Client: What is the target, and where does the binder sit?

Consultant: It is the ribonuclease VapC from Sphingomonas, possibly just one domain. The site is a patch of helices and adjoining loops, with exposed leucines bordered by polar and acidic residues.

Client: The target sequence is: MVVDCSIVGPLALADEPALSERVTDALSHKPLIAPAHWPLEVMNMLHVAERRGRLDRLGRDAAARQIRDLAVTVRTDTGDFAWTEASRLADLHGLTIYDAAYLELAIRLRASLATRDGDLIVAARAENVPVLI

The starting 68-residue minibinder is: KLSKEEFVAKYAKEKEELLAKIAAAEEALSSSSGSSAEEISKIISKLKLKLQPLIIKFARTMERDYGQ

Folding the sequences together gives this model.
């Protein structure tokens, strides 16, 4: 199952809406996969949350440790598809290239996609990728 | 039912035990080769998959039962 930054937010940020039972079960039992830029997006989310006073430095570091301990498999091949299929999907669905990389990975691996991002949900459904919200 | 502090302590112990098993297996892997290295790598992967439900259940229980 491909995971984005939005779907792990509730594990790190107490003011995020709770995950559904379906997503909670899937995160507990499925192999978790993400594109190469996912760790930077997670850490950016946590840095932004700290700057906005949603958590302190100790809370940020604890949240980062918890997400890292999920042992999400971060792909190293994301850049190989940036020039071709990810670009095509970005154009077709009006996605940023960064969001298109999640969709490209899910299609290539024949994996489901767990996300809360509305644009990514619409695009994934159009590509017949199973979406978990 | 467990108090918040008892639940957090139980989680920390279970996570530490699992991380210790992973660390021991990773050390064994660093001195292995061939089919032994492949077998140890599969054990590490299975142990890491046990971290997922532990972490997710902790986050869910903290939110549901302790308002966090």
């Amino acid at each position: 199952m491909v995971v984005d930054c939005s779907i792990v937010g509730p594990l790190a940020l107490a003011d995020e809406p709770a995950l559904s039972e379906r997503v909670t079960d899937a995160l507990s039992h499925k192999p978790l996969i993400a594109p190469a830029h996912w760790p930077l997006e997670v850490m950016n989310m946590l840095h932004v949350a700290e700057r906005r006073g949603r958590l302190d430095r100790l809370g940020r570091d604890a949240a980062a440790r918890q997400i890292r301990d999920l042992a999400v498999t971060v792909r190293t091949d994301t850049g190989d598809f940036a020039w071709t299929e990810a670009s095509r999907l970005a154009d077709l669905h009006g996605l940023t290239i960064y969001d298109a990389a999640y969709l490209e990975l899910a299609i290539r691996l024949r994996a489901s996609l767990a996300t809360r991002d509305g644009d990514l949900i619409v695009a994934a459904r159009a590509e017949n990728v199973p979406v978990l919200i | 039912k467990l108090s918040k502090e008892e639940f957090v302590a139980k989680y920390a112990k279970e996570k530490e035990e699992l991380l210790a098993k992973i660390a021991a297996a990773e050390e064994a892997l660093s001195s292995s080769s061939g089919s032994s290295a492949e077998e140890i790598s599969k054990i590490i992967s299975k142990l890491k998959l046990k971290l997922q439900p532990l972490i997710i259940k902790f986050a869910r229980t903290m939110e549901r039962d302790y308002g966090q």

Consultant: All structures and binding changes here are computed, not measured. Each variant is compared with the parent sequence, meaning the best design so far.

Client: What happens with Q52E and I56L?

Consultant: The pair underperforms badly in silico. Binder Gln52 originally hydrogen-bonds to the backbone of target Leu27 and Lys30, while binder Ile56 nestles among target Leu11, Thr24, Leu27, Ser28 and Leu70. The variant has no reliable docking, and either replacement could be responsible.

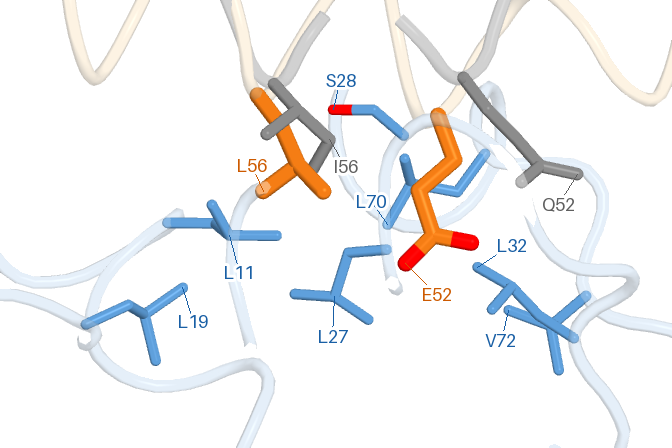
Q52E and I56L overlaid on the parent's pose near target Leu11, Leu27 and Leu70, with old side chains gray, new ones orange and target residues blue. In every panel, a dashed line is a polar contact in that particular model; some don't hold up in repeat predictions, and the text doesn't count them.

Client: And A59R?

Consultant: It underperforms by a wide margin. Binder Ala59, in the second helix, rests against target Leu11. With arginine the placement becomes uncertain, probably because a long, charged side chain does not fit there.

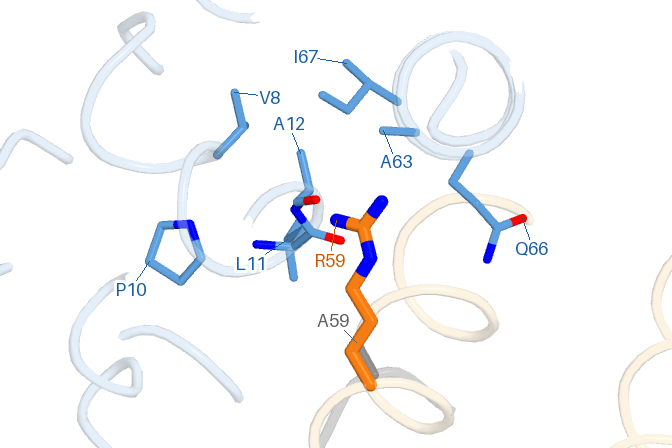
A59R overlaid on the parent's pose near target Pro10, Leu11 and Gln66.

Client: What about Q52Y?

Consultant: This variant underperforms, with no dependable binding arrangement. A bulky ring presumably cannot reproduce the glutamine's hydrogen bonds to the target backbone.

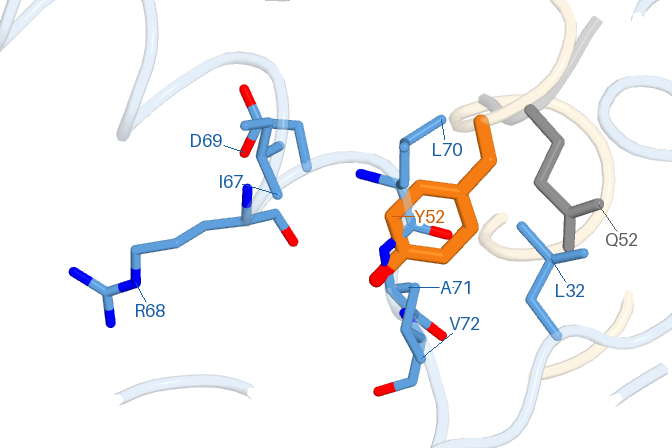
Q52Y overlaid on the parent's pose near target Leu32 and Leu70.

Client: And Q52E alone?

Consultant: It underperforms heavily, again without convincing docking, so this replacement suffices for a large loss. Glutamate keeps glutamine's shape but cannot donate hydrogen bonds, which suggests that the target backbone needs a donor here.

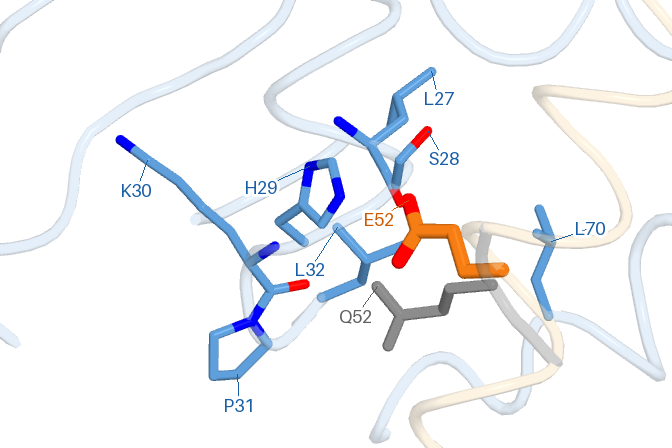
Q52E overlaid on the parent's pose near target Leu27, Lys30 and Leu32.

Client: How do K15R and E63Y fare?

Consultant: Together they underperform. Binder Lys15, in the first helix, hydrogen-bonds to target Gln66 and forms a salt bridge with Asp69; binder Glu63 touches target Ala18. The variant's position is too uncertain to show which replacement matters.

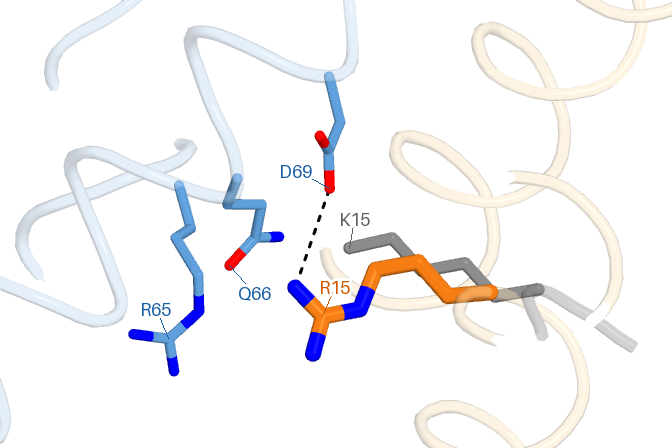
K15R beside target Arg65, Gln66 and Asp69.

Client: What does E63K do?

Consultant: It outperforms in silico and becomes the parent sequence. Binder Lys63 keeps the contact with target Ala18, adds Pro10, and hydrogen-bonds to the backbone of Leu13, Ala14 and Glu16. Its positive amine probably suits the carbonyl oxygens of this loop, which glutamate would repel.

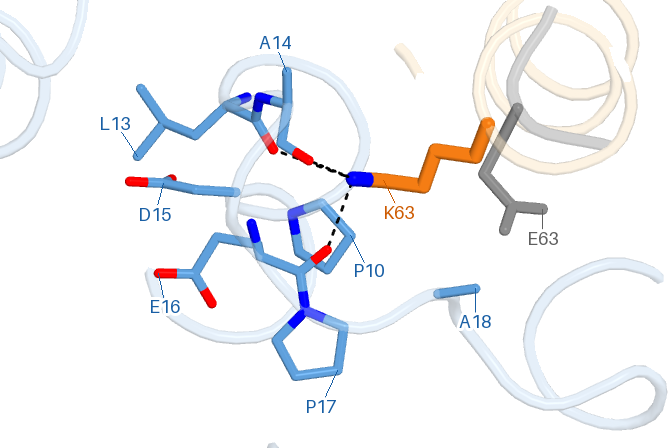
E63K beside target Pro10, Leu13, Ala14, Glu16 and Ala18.

Client: What about L51N?

Consultant: It underperforms sharply. Binder Leu51 only grazes target Asp69; asparagine makes no lasting contact, and the binder docks differently. That small contact hardly explains the loss, but leucine may also support the binder's helix.

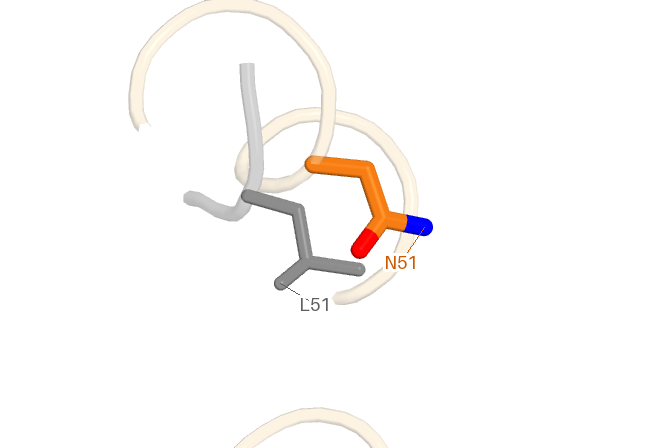
L51N, with the old binder overlaid on the new pose and no target residue close enough to draw.

Client: And L51Y with R60N?

Consultant: They underperform severely, leaving the docking unresolved. Asparagine cannot keep binder Arg60's salt bridge with target Glu21, and tyrosine adds bulk where binder Leu51 brushes target Asp69. Their effects cannot be separated.

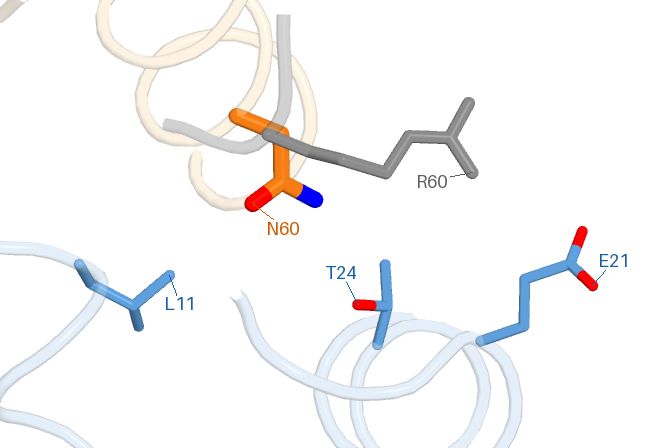
R60N beside target Leu11, Glu21 and Thr24.

Client: How about K15M?

Consultant: It underperforms. Binder Lys15's salt bridge with target Asp69 gives way to a faint touch from methionine. The two side chains are similar in length, so the missing charge is the likely cause.

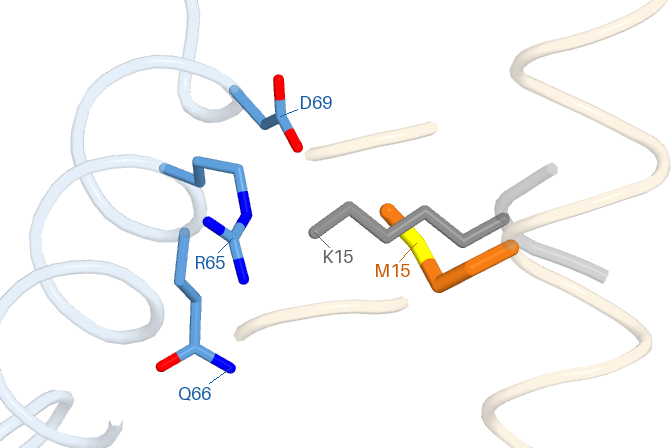
K15M beside target Arg65, Gln66 and Asp69.

Client: What comes of A9K and L49Q?

Consultant: This pair outperforms and joins Lys63 in the parent sequence. Neither binder position, one in each helix, touches the target consistently before or after, so the contacts do not explain the gain.

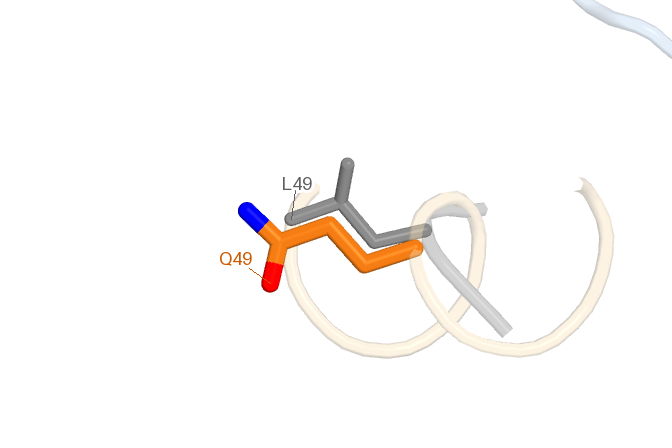
L49Q, with no target residue close enough to draw.

Client: And K63D?

Consultant: It underperforms greatly. Binder Lys63's hydrogen bonds to the target loop vanish, and aspartate scarcely reaches target Ala18. Short and negative, it seems poorly suited to backbone oxygens. Elsewhere, binder Arg60 gains contact with target Thr24, while binder Lys48 loses target Ala71.

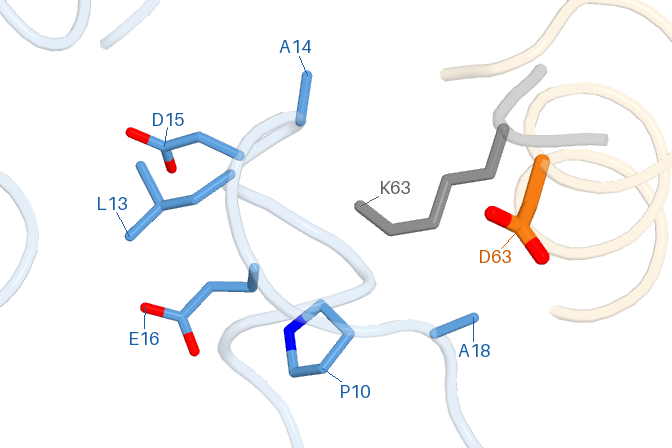
K63D beside target Leu13, Ala14, Glu16 and Ala18.

Client: What about P53I with K63R?

Consultant: They perform about level with the parent sequence, which stays. Binder Ile53 keeps proline's contact with target Ser28 and adds His29. Binder Arg63 hydrogen-bonds to the backbone of target Pro10, Leu13 and Glu16. Arginine may thus substitute for lysine, though the replacements could offset each other.

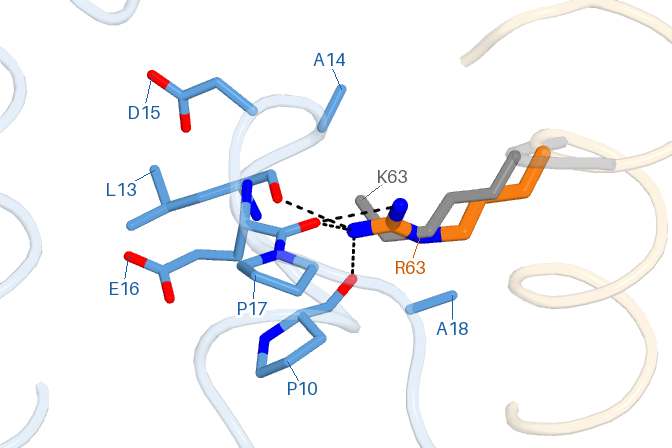
K63R beside target Pro10, Leu13, Glu16 and Ala18.

Client: And L19A with P53L?

Consultant: The variant underperforms by a long way. Shortening binder Leu19, in the first helix, removes its contact with target Asp69. The binder docks differently, with its position 53 meeting target Leu11 and Gln66 instead of Ser28. Either replacement might drive the shift.

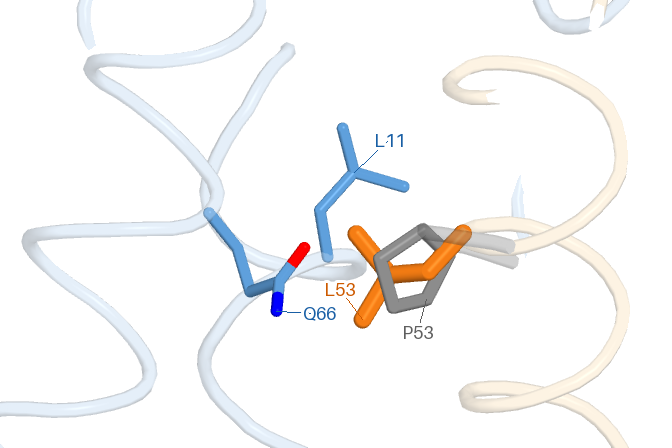
P53L near target Leu11 and Gln66, with the old binder overlaid on the new pose.

Client: How do L19V and I56A do?

Consultant: They underperform drastically, and no trustworthy arrangement emerges. Alanine would leave much of binder Ile56's space among the target's leucines empty, while valine shortens binder Leu19's reach toward target Asp69. The cavity is a plausible cause, but it is not isolated.

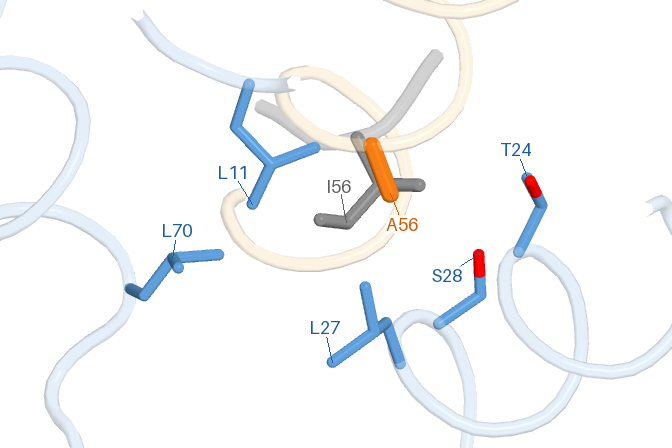
I56A among target Leu11, Thr24, Leu27, Ser28 and Leu70.

Client: What of Y11V and K15I?

Consultant: These underperform strongly, with the docking in doubt. Binder Tyr11 and Lys15 both hydrogen-bond to target Gln66, and the lysine pairs with target Asp69. Valine and isoleucine can do neither, which probably outweighs any relief from removing a positive charge near target Arg65.

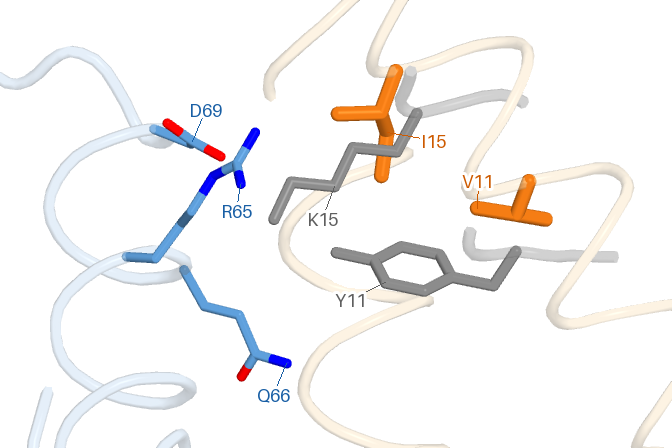
K15I and Y11V beside target Arg65, Gln66 and Asp69.

Client: And E16K with L19I?

Consultant: Performance is essentially unchanged, so the parent sequence stands. Binder position 16 has no persistent target contact with either charge. Binder Ile19 meets target Asp69 more lightly than leucine does, and binder Lys48 and Leu51 lose their contacts with target Ala71 and Asp69, respectively. These contacts appear dispensable here.

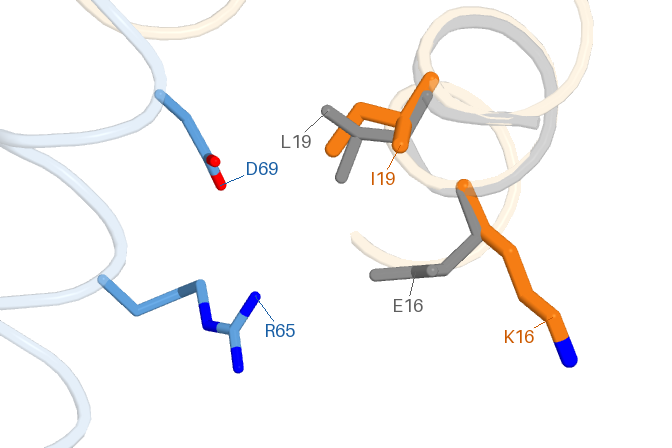
L19I and E16K near target Arg65 and Asp69.

Client: What about K15T and K63W?

Consultant: The combination underperforms by a large margin. Binder Thr15 loses the lysine's bonds to target Gln66 and Asp69. Binder Trp63 lies against target Ala14 and Ala18 but hydrogen-bonds only to Leu13's backbone. Binder Tyr11 also loses its bond to target Gln66, and binder Ile56 leaves target Thr24. New contacts from binder Lys4 and Glu5 around target Asp56 and Leu58 evidently do not compensate.

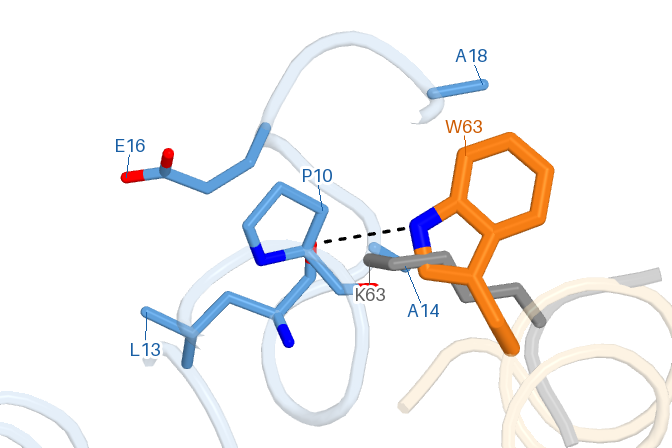
K63W near target Leu13, Ala14 and Ala18, with the old binder overlaid on the new pose.

Client: And K63E?

Consultant: Restoring the starting residue underperforms steeply. Binder Glu63 only skims target Ala18 and makes none of lysine's backbone hydrogen bonds. Since both acids fare poorly, extra length apparently cannot replace a positive donor.

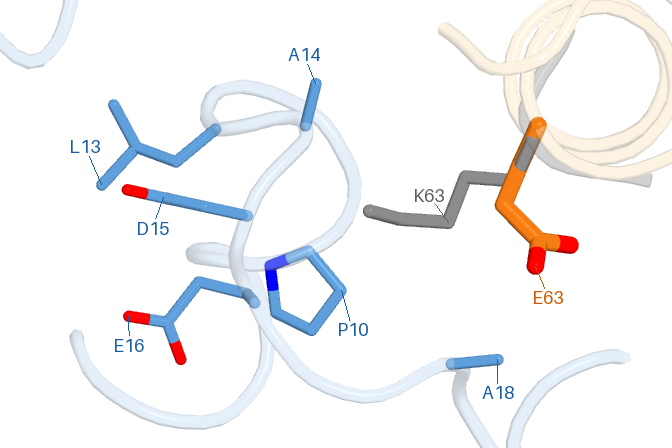
K63E beside target Leu13, Ala14, Glu16 and Ala18.

Client: What happens with P53A and K57E?

Consultant: The variant outperforms in silico, and both replacements are kept. Binder Ala53 touches target Ser28 more lightly than proline, and binder position 57 stays clear of the target. Binder Arg60 gains target Thr24, while binder Lys48 loses target Ala71 and binder Gln52 loses target Ser28. Removing proline may regularize the helix, but neither replacement can be credited alone.

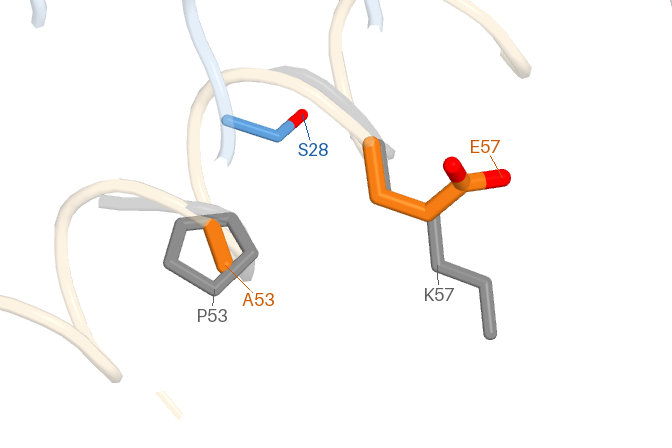
P53A and K57E near target Ser28.

Client: Which design is best overall?

Consultant: That last one, carrying A9K, L49Q, P53A, K57E and E63K. It far outperforms the start in silico, and its predicted interface is confident.

Its sequence is: KLSKEEFVKKYAKEKEELLAKIAAAEEALSSSSGSSAEEISKIISKLKQKLQALIIEFARTMKRDYGQ

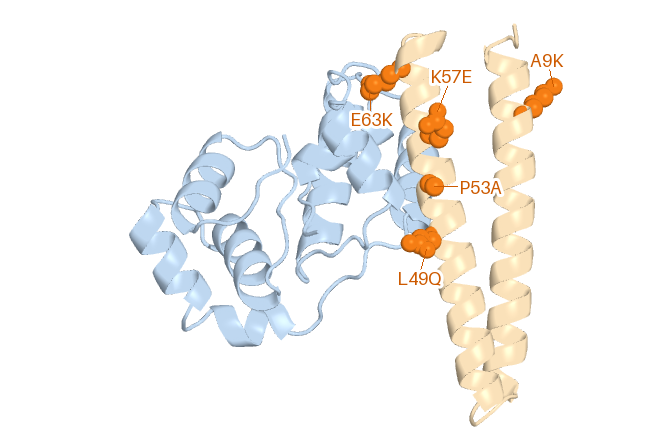
The final complex, with the target pale blue, the binder pale orange and side chains differing from the start as orange spheres.

Client: So what does this target want from a binder?

Consultant: The predictions favor a hydrophobic center ringed by hydrogen-bond donors. In the center, binder Ile55 and Ile56 cover target Leu70, with Ile56 also reaching Leu11 and Leu27, and small binder Ala59 fits against target Leu11.

Around it, they favor binder Lys63, or possibly arginine, for the backbone of the target's Leu13 to Glu16 loop; binder Gln52 for the backbone of target Leu27 and Lys30; and binder Lys15 for target Asp69. Leucine is preferred at binder position 51. Binder Tyr11 bonds to target Gln66, and binder Arg60 now pairs with target Asp25, though neither is varied alone.

On the binder, the predictions argue against acids at 63, glutamate or tyrosine at 52, arginine at 59, asparagine at 51 and losing the charge at 15. Less certainly, they also discourage shrinking Ile56.